The target is a bacterial BRO-N domain-containing protein, possibly a single domain of it: MNALSVFSFQENHPVRVVLVNGEPWFVANDICLALNIQNVTQAISRLDDDERSMFNIGRQGDANIVSESGCIRSSSAAAMR

The starting antibody Fv, with heavy (HC) and light (LC) chains each numbered sequentially, is: VH: QVQLTESGPGLVAPSQSLSITCTVSGFKLSRNPVHWVRQPPGKGLEWLVVINPNGLADYNSALKSRLSISKDNSKSQVFLKMNSLQTDDTAMYYCARTSPNSYWGQGTTLTVSS VL: DIELTQSPATLSVTPGDSVSLSCRASQSIEDFVHWYQQKSHESPRLLIKYAGTLHSGIPSRFSGSGSGTDFTLSINSVETEDFGMYFCQQELIYPRTFGGGTKLEIK

Co-folded model of the target and the binder:
Amino acid sequence: MNALSVFSFQENHPVRVVLVNGEPWFVANDICLALNIQNVTQAISRLDDDERSMFNIGRQGDANIVSESGCIRSSSAAAMR
Amino acid sequence: QVQLTESGPGLVAPSQSLSITCTVSGFKLSRNPVHWVRQPPGKGLEWLVVINPNGLADYNSALKSRLSISKDNSKSQVFLKMNSLQTDDTAMYYCARTSPNSYWGQGTTLTVSS
Amino acid sequence: DIELTQSPATLSVTPGDSVSLSCRASQSIEDFVHWYQQKSHESPRLLIKYAGTLHSGIPSRFSGSGSGTDFTLSINSVETEDFGMYFCQQELIYPRTFGGGTKLEIK
């Protein structure tokens, strides 16, 4: 079974995290909510192929997940807006 | 074009093992989970297992003792094995990409009969 | 496991009729329910996801509603290609489970 962790982004935004090949990946919807990004599909479409994936997290269906570098790029795009 | 294609033995004797392969194209197994679902003739659907991009799986608990799943990302293949087959394992076996499943294979029929 | 009970088992209608198919969960599944159509000798086809979101390419005569334990698939003005089996499926928790199906058939 895959381990699912939750960490608090900036104290108020729970973000689900899974390990993919030993690296942390973050549930895209949680990151987008934390960054006030409304169009998740558009946001993840801007990422490189190796920064995004689909993953079964053991509940609520399969989810889009993004790498740490994908989170940084999404944060930078949101900040510029 | 996303495609999934199942291939299997067709007919197997009771107590033997099933091995079926899902070959995929148009997406990467390193980035997408794959699910297996079966359907006995004239009956409803039963979810079997999912394999994640990292190779870890989550099984239907009712069948867990008899199921195993693996994959080869470089060959774009997912392998399902079921042991100790009985006649009520007769069904169409489907692989499907990522839930909610908008992409399904055409299925492969397994008949368990002596 | 979460059981899904679909009713009726069979629904006989004339093309042009509007119908509703019921799916009831044994415990709350919030809106984590999907609806599939399956015609004879075909793979399932996703119609509605997350209780009410129409899947891309599905005709607008299909709609879904409900939350919690009671869910409905509606078909406004049934067309001849709509006859077949309809299954609901929950994904709140695993194992994913499917309802027993409703057969929509011509009267």

All structures and binding outcomes here come from computation, not experiment.

The first trial changes N to T at HC position 52 and E to L at LC position 91. HC N52 packs against target F55 and N56 and hydrogen-bonds to the N56 backbone, while the LC E91 backbone bonds to target Q60 and G61. The pair comes out far behind the starting design in the prediction. No reliable binding arrangement emerges, and neither edit can be blamed alone.

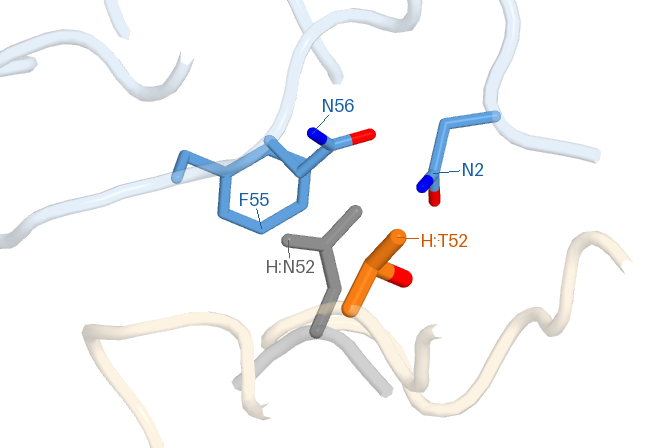
N to T at HC position 52, overlaid on the earlier pose, with the old side chain gray, the new one orange and target N2, F55 and N56 blue. Dashes in these pictures mark polar contacts in a single prediction; the text counts only contacts that most of the models share.

Next come R to Y at HC position 31 and S to Y at HC position 99. R31 contacts target D49, S53 and M54, and S99 hydrogen-bonds to target D62. In the prediction this variant comes out far behind, with its placement uncertain. Bulky rings may fit poorly among these close polar contacts.

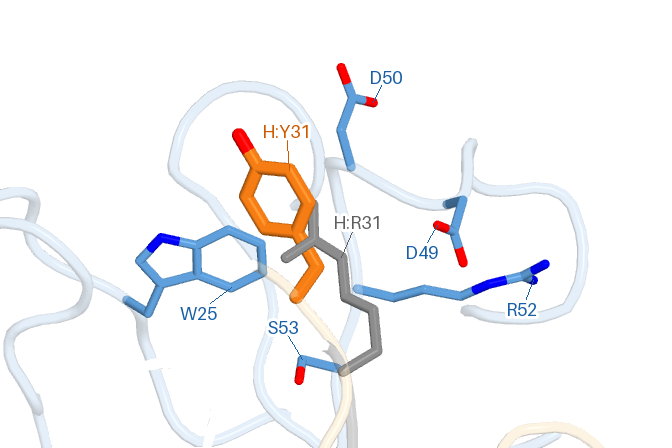
R to Y at HC position 31, near target D49 and S53.

The third trial combines N to A at HC position 54, D to T at HC position 58 and E to N at LC position 91. These residues respectively rest on target F55, graze M1 and G58, and bond to Q60 and G61. Together the edits come out far behind in the prediction, leaving no dependable contacts to explain why.

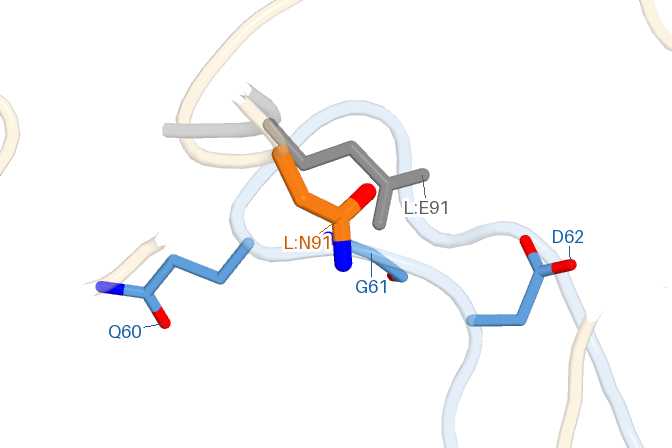
E to N at LC position 91, overlaid on the earlier pose beside target Q60, G61 and D62.

A single edit, N to D at HC position 52, alters the amide beside target F55 and N56. It comes out far behind in the prediction and finds no settled pose. Aspartate has a similar shape but adds charge and cannot donate a hydrogen bond, so the bond to the N56 backbone probably matters.

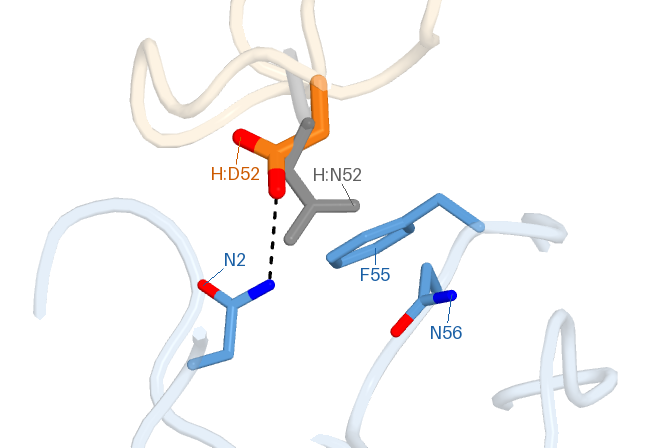
N to D at HC position 52, beside target F55 and N56.

The same amide is replaced by N to L at HC position 52, alongside D to Y at HC position 58, on the fringe near target M1. This combination comes out behind in the prediction, again without a trustworthy pose. Leucine also lacks a side-chain donor, though the tyrosine may contribute.

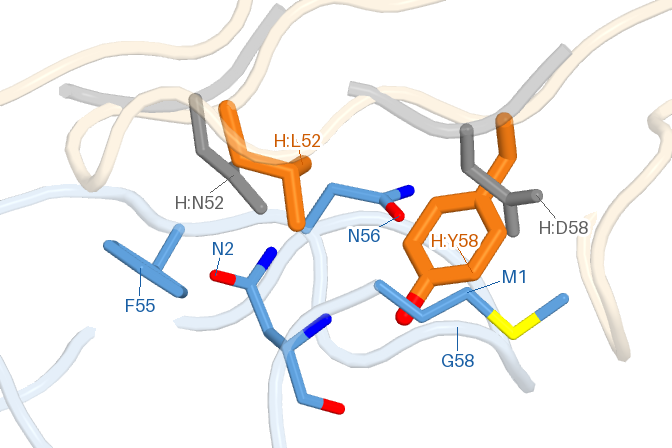
N to L at HC position 52 and D to Y at HC position 58, overlaid on the earlier pose near target M1, F55 and N56.

The sixth trial pairs R to S at HC position 31, which touches target D49, S53 and M54, with Y to H at LC position 94, which bonds to target N56 and lies against G58 and R59. The pair comes out ahead in the prediction and is carried forward. HC S31 loses D49 but keeps its backbone bonds. LC H94 retains the N56 bond and adds one to the G58 backbone, perhaps because a smaller ring suits this loop.

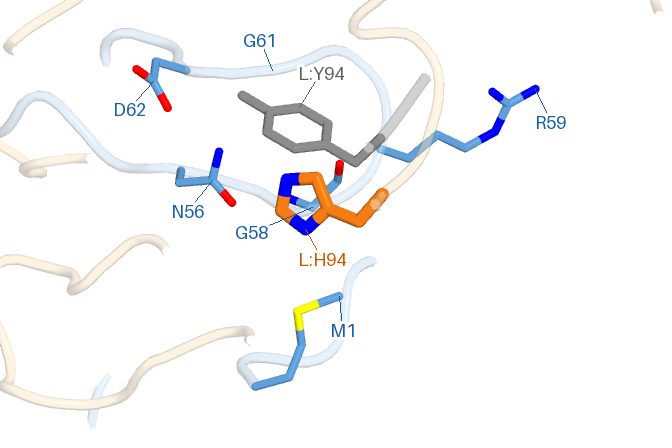
Y to H at LC position 94, near target N56, G58 and R59.

H to Y at LC position 94 then restores the earlier residue beside target N56 and G58. Against the best design so far, it comes out far behind in the prediction, with no clear placement. Histidine therefore seems important to the preceding gain, at least with HC S31 present.

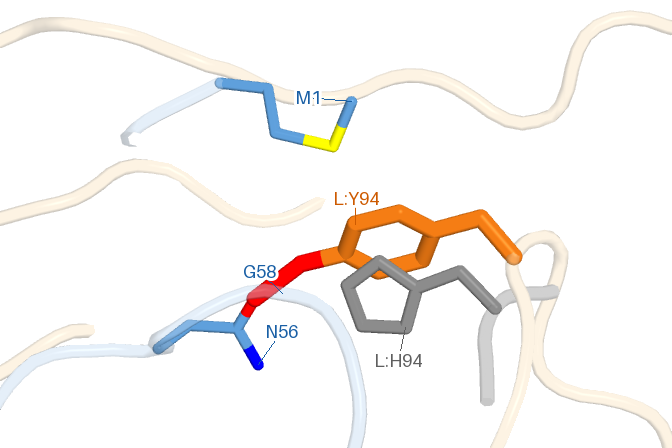
H to Y at LC position 94, near target N56 and G58.

The eighth trial makes K to R at HC position 28, L to D at HC position 56 and H to N at LC position 94. The old residues respectively form a salt bridge with target D49, brush N2, and bond to N56 and G58. This set comes out ahead in the prediction and becomes the best design so far. HC R28 keeps the salt bridge, HC D56 gains a hydrogen bond to target N2, and LC N94 bonds to N56 and, backbone to backbone, G58. Better polar pairing may be responsible, but the credit cannot be divided.

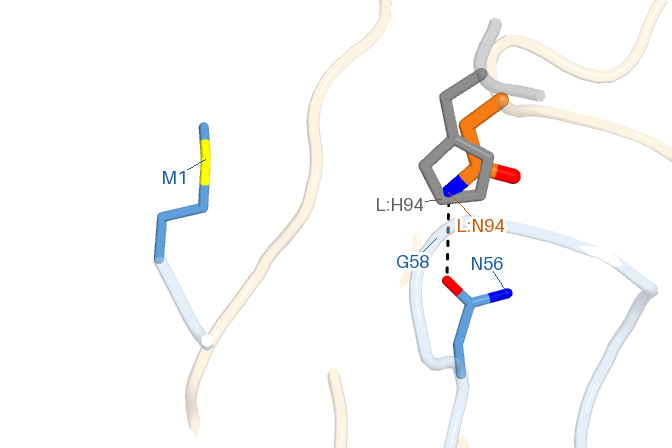
H to N at LC position 94, near target M1, N56 and G58.

P to V at HC position 33 comes with D to I at HC position 56 and E to D at LC position 91. HC P33 nestles against target M54, F55 and D62, HC D56 bonds to N2, and LC E91 to Q60 and G61. The variant comes out about level in the prediction and is not kept. Valine still meets F55 and D62, and LC D91 preserves the backbone bonds. The N2 bond disappears, so it seems dispensable here.

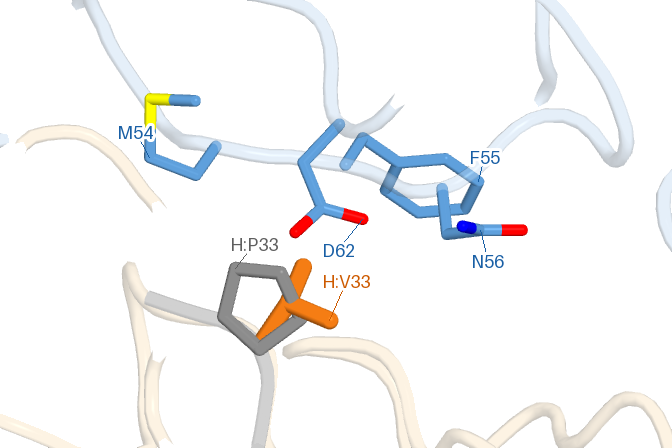
P to V at HC position 33, beside target M54, F55 and D62.

The tenth trial joins S to N at HC position 31, D to R at HC position 56 and L to K at LC position 92, residues bonded to target M54, N2 and Q60 respectively. In the prediction it comes out behind. Only the M54 bond survives. LC K92 hardly reaches target R59 and Q60, possibly because lysine and arginine repel.

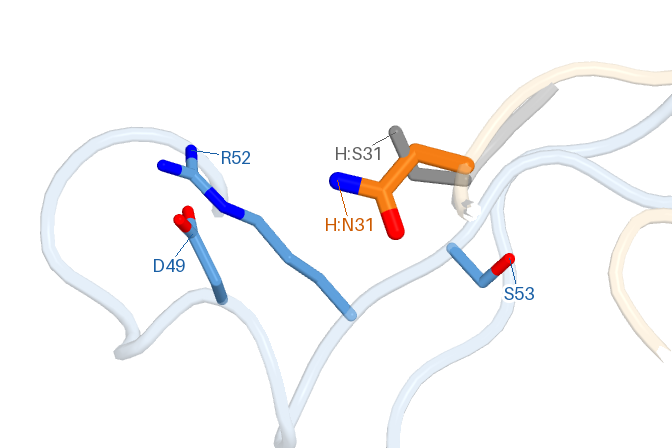
S to N at HC position 31, near target D49, R52 and S53.

N to S at LC position 94 shortens the residue holding target N56 and G58. This lone edit comes out behind in the prediction. Serine makes no lasting contact, probably because it cannot reach N56.

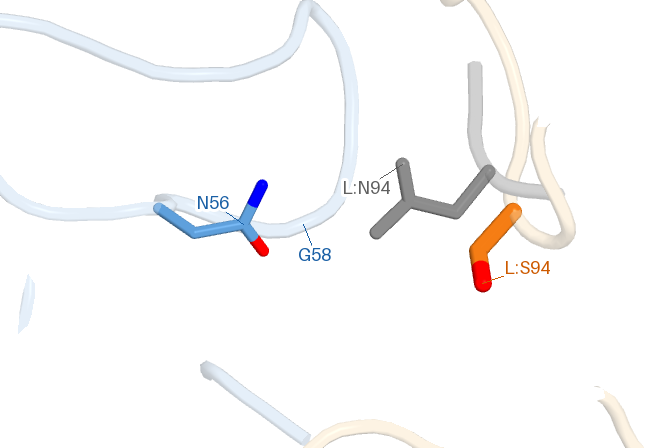
N to S at LC position 94, near target N56 and G58.

Next are V to I at HC position 50, D to G at HC position 56 and N to R at LC position 94. HC V50 packs against target N56, and the others bond to N2 and to N56 and G58. The three come out far behind in the prediction, with no reliable pose. Crowding around N56 is one possible cause.

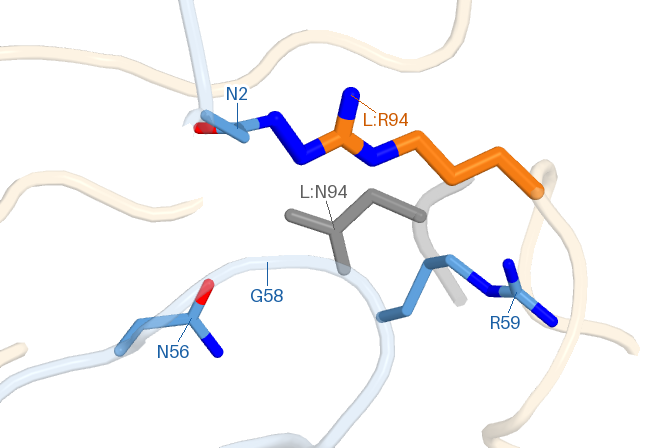
N to R at LC position 94, near target N56, G58 and R59.

P to Y at HC position 33 changes the residue tucked against target M54, F55 and D62. Tyrosine comes out far behind in the prediction and leaves the docking uncertain. Since valine was tolerated alongside other edits, the space probably suits only compact side chains.

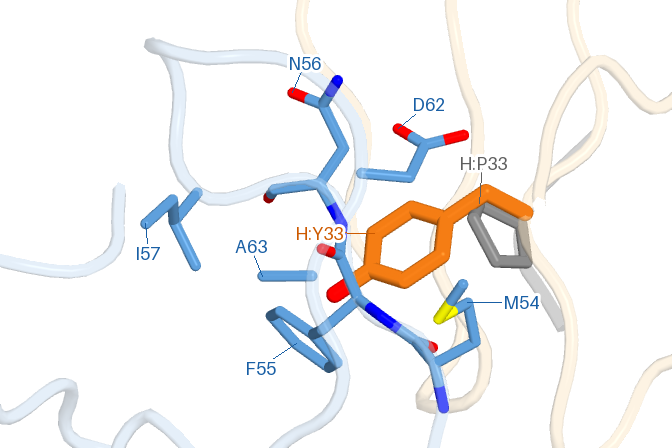
P to Y at HC position 33, overlaid on the earlier pose beside target M54, F55 and D62.

The fourteenth trial makes S to D at HC position 31, F to H at LC position 32 and N to Q at LC position 94. The old residues touch target M54, Q60, and the N56–G58 stretch respectively. The prediction has them coming out far behind, without a dependable pose. Glutamine may be too long, but its effect is not isolated.

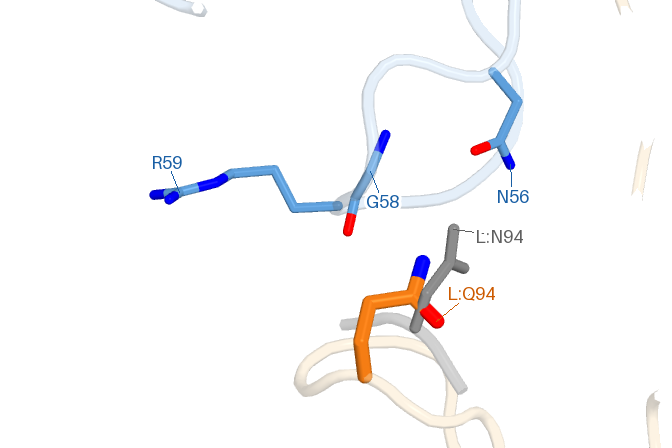
N to Q at LC position 94, overlaid on the earlier pose near target N56, G58 and R59.

P to K at HC position 33, beside target M54, F55 and D62, accompanies P to D at HC position 100, which skims M54. They come out far behind in the prediction, with no convincing placement. Lysine may overfill the space, and losing the prolines may loosen the loops.

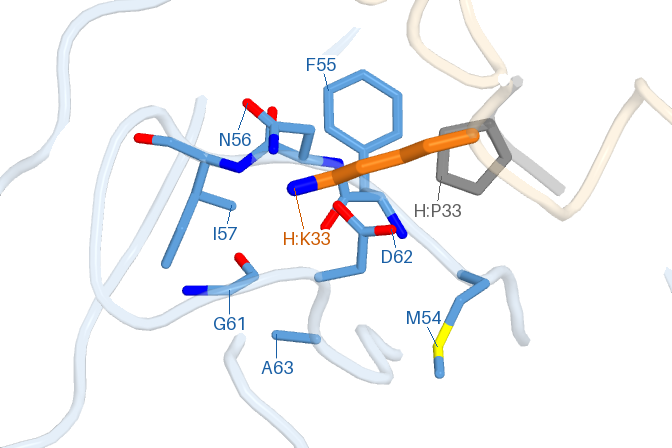
P to K at HC position 33, overlaid on the earlier pose beside target M54, F55 and D62.

H to K at HC position 35 and D to E at HC position 56 replace residues that hydrogen-bond to target D62 and N2. In the prediction, the variant comes out far behind. Both bonds vanish, as do HC P33's packing and LC R96's salt bridge with D62. Because the N2 bond was expendable earlier, disruption around D62 is the likelier cause.

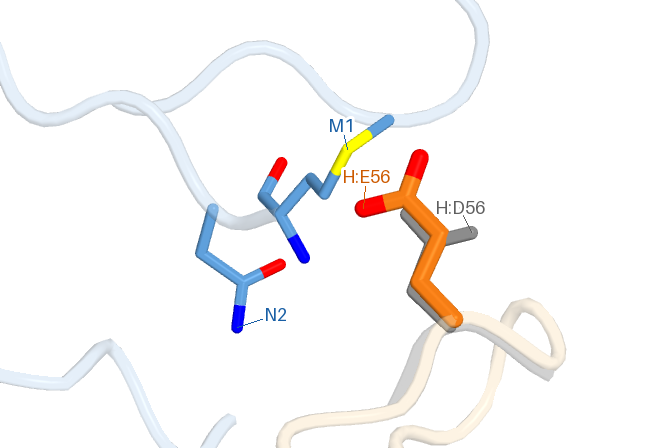
D to E at HC position 56, near target M1 and N2.

L to D at LC position 92 alters a residue whose backbone bonds to target Q60. It comes out ahead in the prediction and is kept. Aspartate preserves that bond and gains a salt bridge and a backbone hydrogen bond with target R59, against which LC I93 now packs. Complementary charge is the likely reason, consistent with the earlier lysine variant.

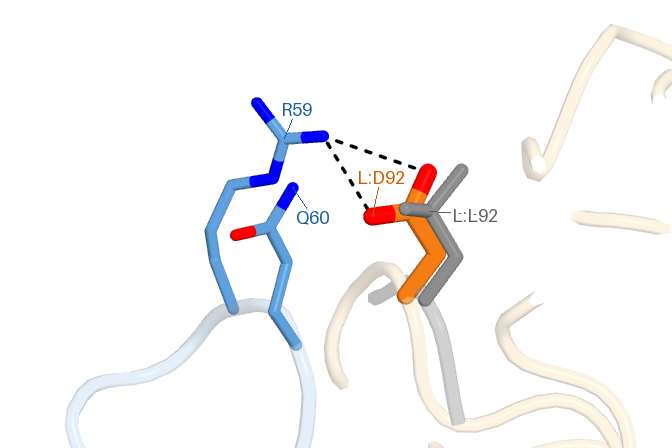
L to D at LC position 92, beside target R59 and Q60.

D to V at HC position 58 and F to L at LC position 32 change residues resting on target M1 and Q60. These edits come out far behind in the prediction. Leucine still meets Q60, but valine loses M1, LC N94 loses G58, and HC S99 no longer packs against M54. Small changes may thus unsettle contacts elsewhere.

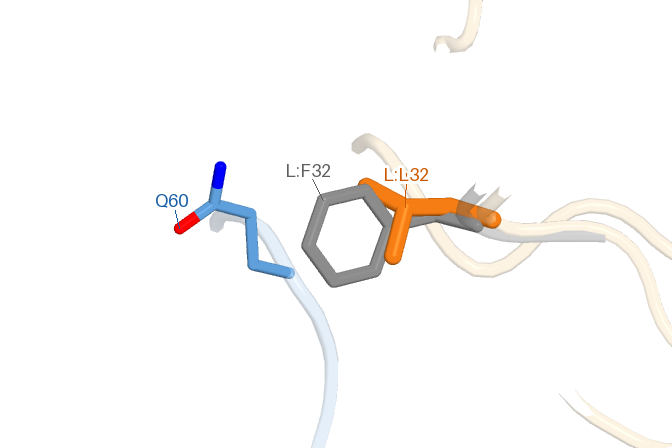
F to L at LC position 32, beside target Q60.

The overall best design, from the seventeenth trial, carries HC R28, S31 and D56 with LC D92 and N94: VH: QVQLTESGPGLVAPSQSLSITCTVSGFRLSSNPVHWVRQPPGKGLEWLVVINPNGDADYNSALKSRLSISKDNSKSQVFLKMNSLQTDDTAMYYCARTSPNSYWGQGTTLTVSS VL: DIELTQSPATLSVTPGDSVSLSCRASQSIEDFVHWYQQKSHESPRLLIKYAGTLHSGIPSRFSGSGSGTDFTLSINSVETEDFGMYFCQQEDINPRTFGGGTKLEIK

It comes out far ahead of the start in the prediction, though its modelled interface is only moderately certain.

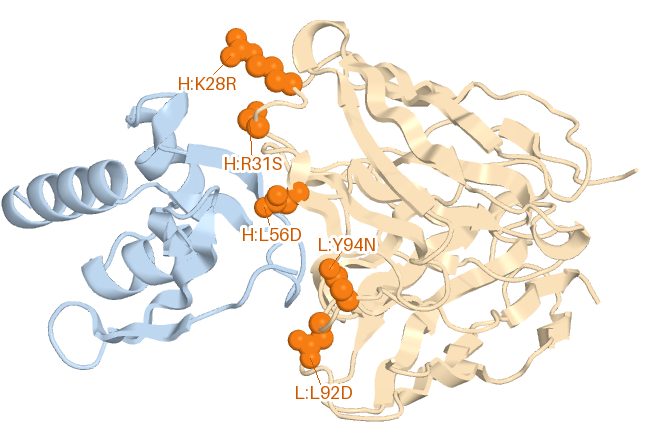
The final complex, with the target pale blue, the binder pale orange and the changed side chains as orange spheres.

The predictions favor a close, largely polar fit along target M54 to D62. They favor the amide of HC N52 at target N56, a compact residue at HC position 33 against F55, and HC H35, HC T98 and LC R96 around D62. LC position 94 does best with a medium-sized hydrogen-bonding residue, asparagine or histidine, while LC positions 91 and 92 supply backbone bonds to the Q60 loop. Opposite charges suit the flanks, with an acid at LC position 92 facing target R59 and a base at HC position 28 facing target D49. The predictions argue against bulk at HC position 33, loss of the donor at HC position 52, very short or large residues at LC position 94, and disturbance of the contacts around target D62.